Reading a minibinder interface, mutant by mutant

The target is a Cohaesibacter protein annotated as phage tail assembly chaperone E, or 41 or 14, possibly one domain of it: MQINELTGEVSVTLGGKDFTLQATLPRVAALMAELQISGLKQLHFMAAVHDPRLTYAGIKCLAGPDSKGAADGLLFGATSEEADAAIVAALAAGMPEAKSQPGKPGGEATASPSDA

The starting design is a 68-residue minibinder: SRIAIIREAMRQLRILTRLERKTLRFVDTTDDENSTPEADEALKRPLRRPVRIARKMVIRKAIRKLNN

In silico complex, binder last:
Amino acid sequence: MQINELTGEVSVTLGGKDFTLQATLPRVAALMAELQISGLKQLHFMAAVHDPRLTYAGIKCLAGPDSKGAADGLLFGATSEEADAAIVAALAAGMPEAKSQPGKPGGEATASPSDA
Amino acid sequence: SRIAIIREAMRQLRILTRLERKTLRFVDTTDDENSTPEADEALKRPLRRPVRIARKMVIRKAIRKLNN
């Protein structure tokens, strides 16, 4: 697995197939619509508890056009746990940073987001 | 080179630590219709497993590169 922190792209090999996941606004909106949920916390929870509905929809919706169809070949179990790890990483990379930043700009400051 | 492979793996692990903290802060600071202290804590505990698996995937990729 490899993460591009600048673009939010997560490259991963699942079941011998290469996927590039990216949590763009339209992809996340499509994912939430397919799962019929309204909260971003619910996406993180479903991936964390290994919900296969999230695993499949997450790979399908967050994958680029070249890898979108390969999600149908994923095996339940170890490969889908790796898929969930990649989905969690992609969702996290696509979220905005916390308002507190390293270097203390005015009334808001963190070194890494939550540690200040 | 071998040094470059190890350096990249360490960079990826630091990114994963940063992303874990970002997700946990998101859970702590975001209110939605189901946000209670109990629900938020129940959400944070299971997040440890996907992050652990992600670290293993980074390390495994580095080991494969070192063995080529």
């Amino acid at each position: 697995m490899q993460i591009n922190e600048l673009t939010g792209e997560v490259s991963v090999t699942l079941g011998g197939k290469d996927f590039t996941l990216q949590a763009t606004l339209p992809r996340v909106a499509a994912l939430m619509a397919e799962l019929q949920i309204s909260g971003l916390k619910q996406l993180h929870f479903m991936a964390a508890v290994h919900d296969p509905r999230l695993t499949y929809a997450g790979i399908k919706c967050l994958a680029g056009p070249d890898s979108k169809g390969a999600a149908d070949g994923l095996l339940f179990g170890a490969t889908s746990e790796e898929a969930d790890a990649a989905i969690v990483a992609a969702l996290a990379a696509g979220m905005p940073e916390a308002k507190s930043q390293p270097g203390k700009p005015g009334g808001e400051a963190t070194a890494s987001p939550s540690d200040a | 080179s071998r040094i470059a492979i190890i350096r990249e793996a360490m960079r990826q692990l630091r990114i994963l630590t940063r992303l874990e903290r970002k997700t946990l802060r998101f859970v702590d600071t975001t209110d939605d219709e189901n946000s209670t202290p109990e629900a938020d804590e129940a959400l944070k505990r299971p997040l440890r497993r996907p992050v652990r698996i992600a670290r293993k995937m980074v390390i495994r990729k580095a080991i494969r590169k070192l063995n080529n």

The binder's helix 1 runs past target residues Q2, I3 and E5 toward A92, A93 and M95. Its connecting loop meets target K41, and helix 2 lies against target F45, A48 and the stretch from E81 to V88. All structures and outcomes here come from prediction, not experiment. Mutations are always in the binder, and each mutant is compared with the parent, the best design so far.

Mutant 1. Q: R49 in helix 2 forms a salt bridge with target E81. What does R49K do?
A: It ranks about the same, so the parent stays. Lysine keeps the bridge, suggesting that either positive side chain serves.

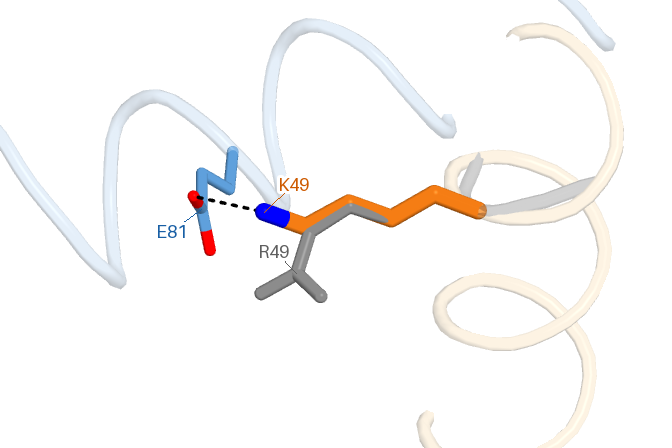
R49K beside target E81, with the old side chain gray, the new one orange and target residues blue. These views use one predicted model apiece and draw its polar contacts as dashes; the text counts only contacts that most of the models share.

Mutant 2. Q: R25 in helix 1 rests against target A98, and D40 in helix 2 forms a salt bridge with target K41. How do R25H and D40N fare together?
A: The mutant is predicted to bind more tightly and becomes the parent. H25 still meets A98, N40 hydrogen-bonds to K41, and binder P46 and P50 gain contact with target F45 and A85. Helix 2 may sit better, but neither mutation can be credited alone.

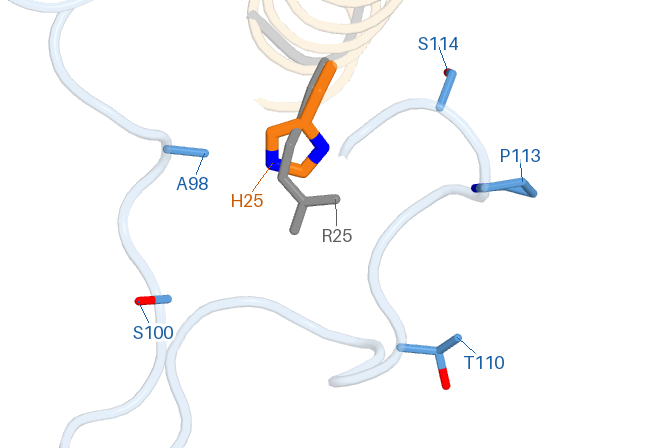
R25H with target A98, S100, T110, P113 and S114.

Mutant 3. Q: K22 in helix 1 hydrogen-bonds to the backbone of target A92 and M95, while R60 in helix 2 pairs with target E82. What follows from K22Q and R60H?
A: Predicted binding is essentially unchanged, and the parent stays. Q22 only grazes target A92 and E97, and H60 has no lasting partner, so the original polar links seem dispensable.

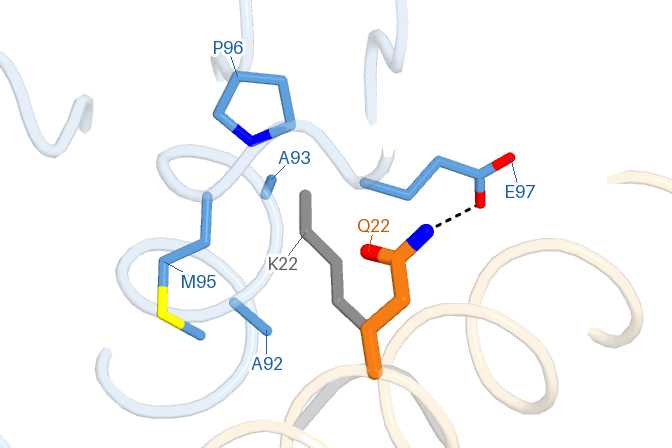
K22Q near target A92, A93, M95, P96 and E97.

Mutant 4. Q: R18 in helix 1 forms a salt bridge with target E5, and A54 in helix 2 brushes target M1 and A85. What about R18F with A54L?
A: The calculation disfavors the pair, and it is dropped. F18 loses the bridge, while L54 presses against target M1, A85 and A89. Leucine may crowd the helices apart, though its effect is not isolated.

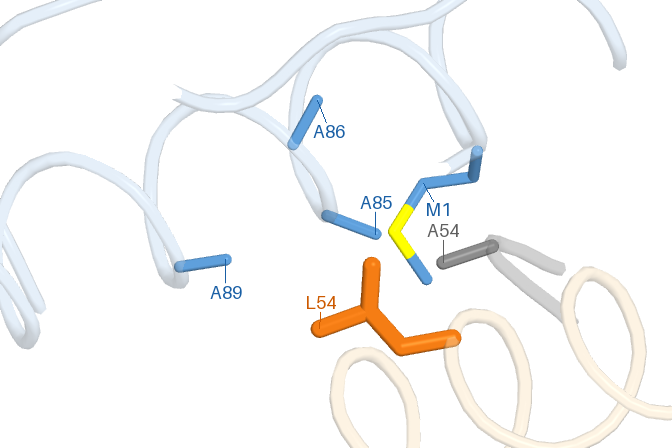
A54L among target M1, A85, A86 and A89.

Mutant 5. Q: L16 in helix 1 lies against target M1 and I3. How does L16Q compare?
A: By the model, it is far less likely to bind, and it is discarded. No reliable binding arrangement emerges. A polar amide probably suits this hydrophobic patch poorly.

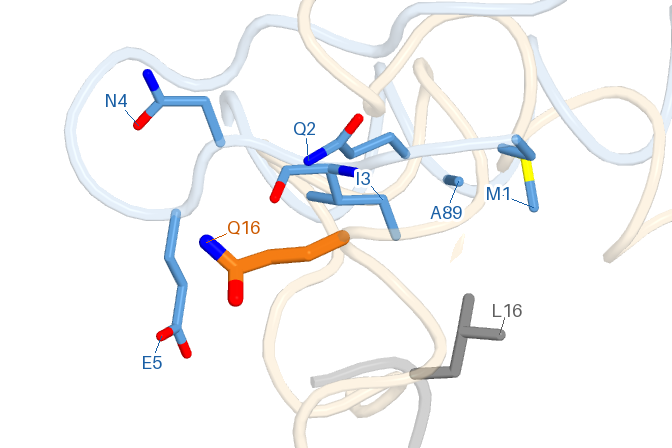
L16Q laid onto the earlier design's pose, near target M1, I3 and A89.

Mutant 6. Q: In helix 1, I15 touches target I3 and E5, and R18 pairs with that same E5. What do I15V and R18I change?
A: The ranking holds about level, so neither is kept. The smaller valine reaches both partners, while I18 makes no regular contact. The salt bridge appears to matter little.

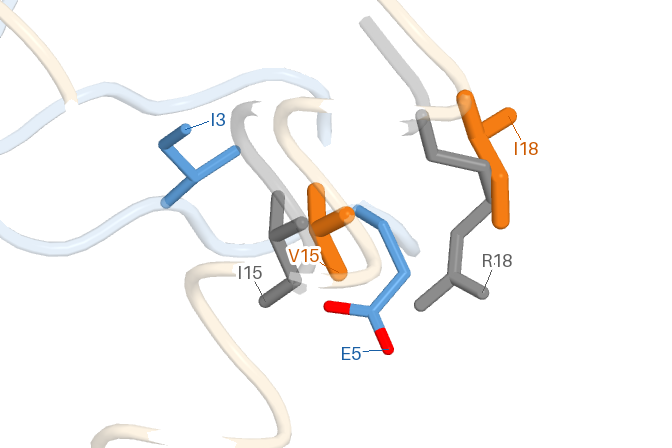
I15V and R18I beside target I3 and E5.

Mutant 7. Q: In helix 2, L47 sits against target H44 and A48, and I53 against target E81, E82 and A85. Where do L47H and I53L lead?
A: Together they are predicted to impair binding, and the parent stands. L53 keeps its neighbors, but H47 only skims A48, and binder P46 and P50 lose contacts. The more polar histidine is the likelier cause, though the mutations come together.

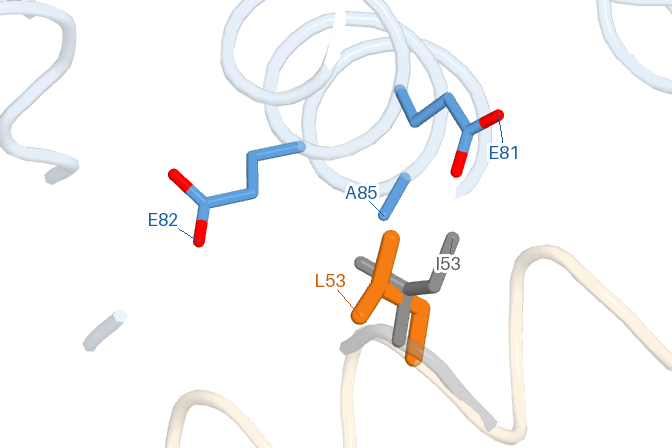
I53L against target E81, E82 and A85.

Mutant 8. Q: What happens with L47E alone, replacing the leucine that meets target H44 and A48?
A: It ranks far worse and is set aside. E47 finds no stable partner, and surrounding contacts rearrange. Burying a charge in place of leucine would be costly, which may explain the shift.

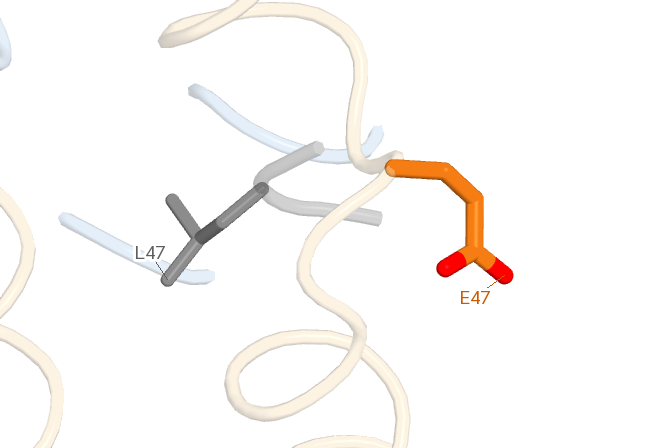
L47E, with the old binder laid onto the new pose and no target residue close enough to draw.

Mutant 9. Q: L43 in helix 2 nestles against target K41 and F45. What is the effect of L43Q?
A: This mutant is predicted to bind more weakly and is not kept. Q43 retains F45 but loses K41, and binder P46 and L47 also give up contacts. Leucine's compact, nonpolar shape probably helps seat this end of the helix.

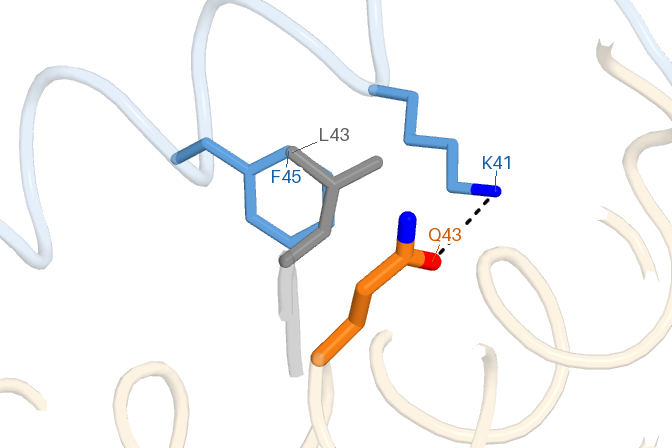
L43Q with target K41 and F45.

Mutant 10. Q: In helix 1, R14 has no regular target partner, while I15 touches target I3 and E5. How do R14M and I15T turn out?
A: The calculation shows no clear preference, so the parent remains. M14 is likewise unengaged, and T15 keeps both neighbors. Like valine, threonine shares isoleucine's branched shape, which may be enough here.

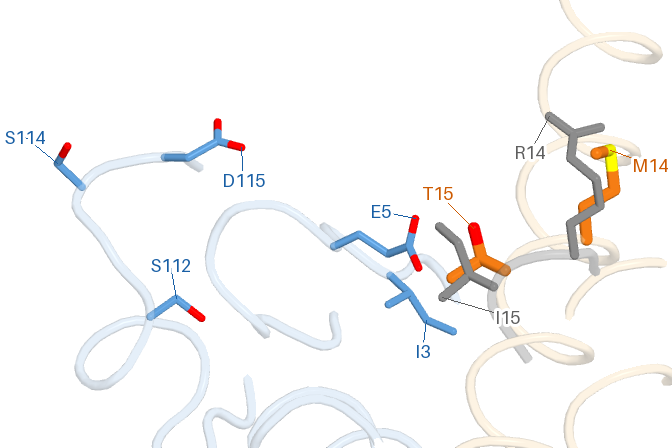
I15T and R14M, with target I3, E5, S112, S114 and D115.

Mutant 11. Q: M57 in helix 2 contacts target M1 and E82. What comes of M57F?
A: It is strongly disfavored by the calculation and is dropped. F57 keeps E82 but loses M1, and other helix 2 contacts disappear. A rigid ring probably cannot fit where flexible methionine does.

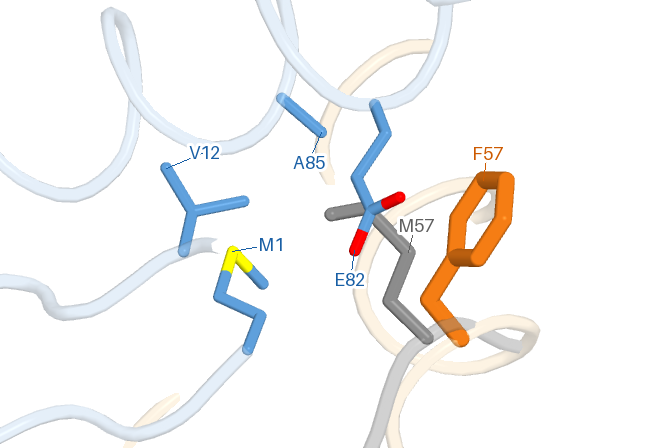
M57F among target M1, V12, E82 and A85.

Mutant 12. Q: E8 in helix 1 hydrogen-bonds to target Q2. How does E8Y do?
A: It is about as likely to bind, by the model, and the parent stays. Tyrosine leans against Q2 instead, and binder K61 also trades its hydrogen bond to Q2 for simple contact. Neither bond seems essential.

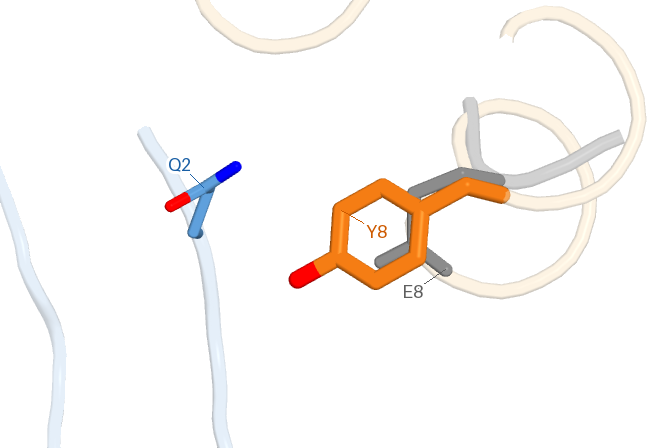
E8Y beside target Q2.

Mutant 13. Q: In helix 2, L43 meets target K41 and F45, and I53 meets target E81, E82 and A85. What results from L43Y with I53F?
A: The pair ranks worse and is left behind. Both rings keep the same partners, although binder P50 loses target A85. Extra bulk may be responsible, but the contacts do not show at which position.

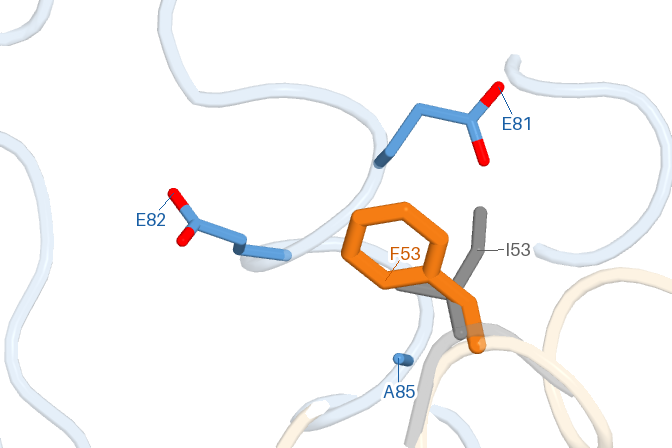
I53F against target E81, E82 and A85.

Mutant 14. Q: In helix 1, E8 hydrogen-bonds to target Q2, and R18 pairs with target E5. What about E8R and R18T?
A: Predicted binding hardly moves, so the parent remains. Neither new residue holds on to the target, again suggesting that these polar contacts are optional.

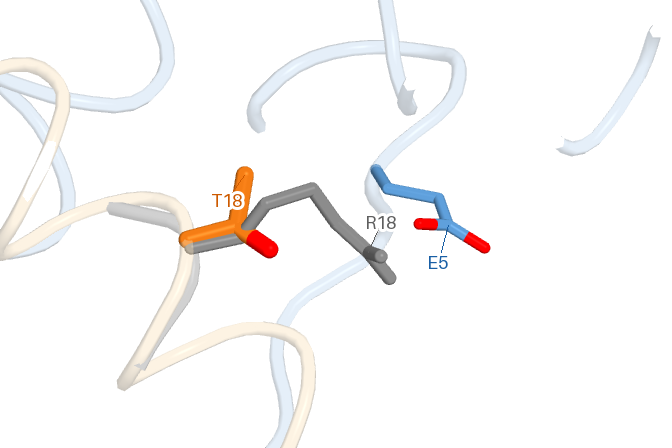
R18T near target E5.

Mutant 15. Q: L19 in helix 1 rests on target I3, A92 and A93. What does L19M bring?
A: It ranks roughly level and is not adopted. Methionine loses I3 but still covers both alanines, so a similarly sized hydrophobic residue appears adequate.

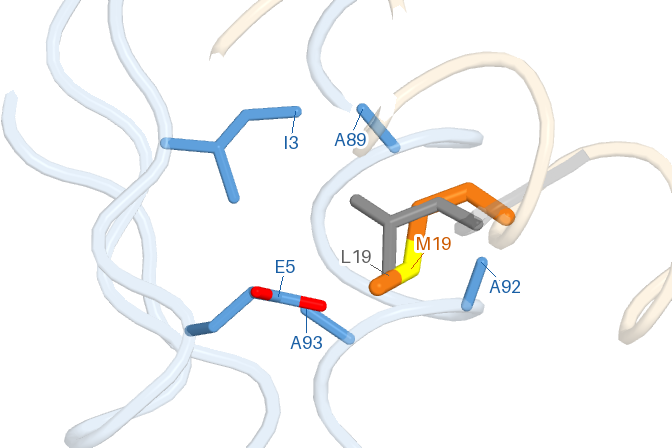
L19M among target I3, E5, A89, A92 and A93.

Mutant 16. Q: P46 in helix 2 touches target F45, A48 and V49. How does P46G fare?
A: It is predicted to improve binding and becomes the parent. G46 only brushes A48, and some other contacts vanish, while binder L43 gains target H44. The contacts alone do not explain the gain, but removing a rigid proline may let the helix settle.

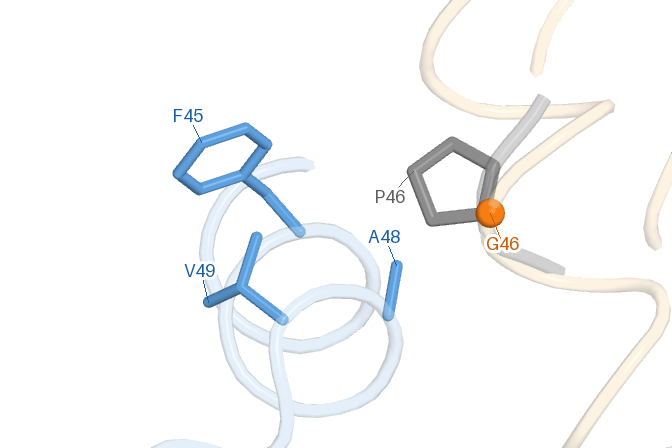
P46G beside target F45, A48 and V49.

Mutant 17. Q: In this parent, L47 still lies against target H44 and A48. What happens with L47F?
A: The mutant is predicted to bind more weakly and is dropped. F47 keeps H44 but trades A48 for target V88. Since histidine and glutamate also appear in worse-ranking mutants, this site probably selects for leucine's shape as well as its nonpolar character.

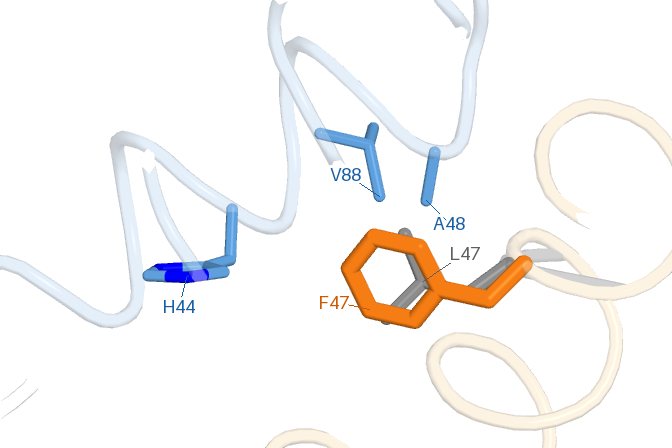
L47F with target H44, A48 and V88.

The best design overall carries R25H, D40N and P46G, ranks far better than the start and has a confidently predicted interface: SRIAIIREAMRQLRILTRLERKTLHFVDTTDDENSTPEANEALKRGLRRPVRIARKMVIRKAIRKLNN

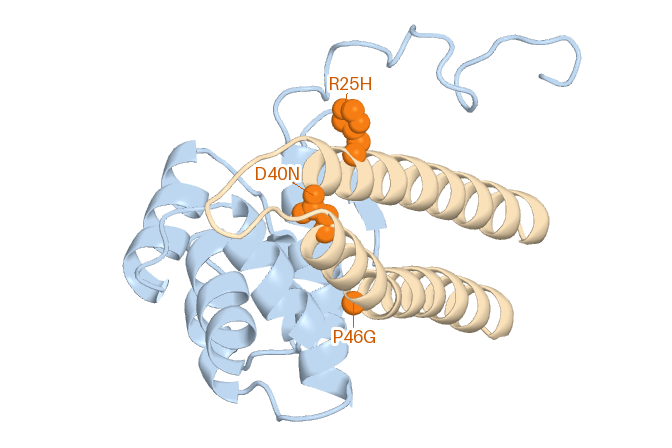
The final complex, with the target pale blue, the binder pale orange and side chains that differ from the start as orange spheres.

What does this target want? The predictions favor nonpolar, non-aromatic side chains at the positions that appear to carry the interface: binder L16 on target I3, L43 and L47 on target H44, F45 and A48, and M57 on target M1 and E82. They also favor glycine over proline at binder position 46, and H25 with N40 as a pair. Binder F26 and the loop around target K41 make contacts in the final design but remain untested.

Binder position 19 accepts leucine or methionine, 15 accepts smaller branched residues, and 49 accepts either arginine or lysine. The polar contacts at 8, 18, 22 and 60 look replaceable. The predictions argue against glutamine at 16 or 43, glutamate at 47, and phenylalanine at 47 or 57. Added bulk at 43, 53 or 54 is also suspect, though that evidence comes only from paired mutations.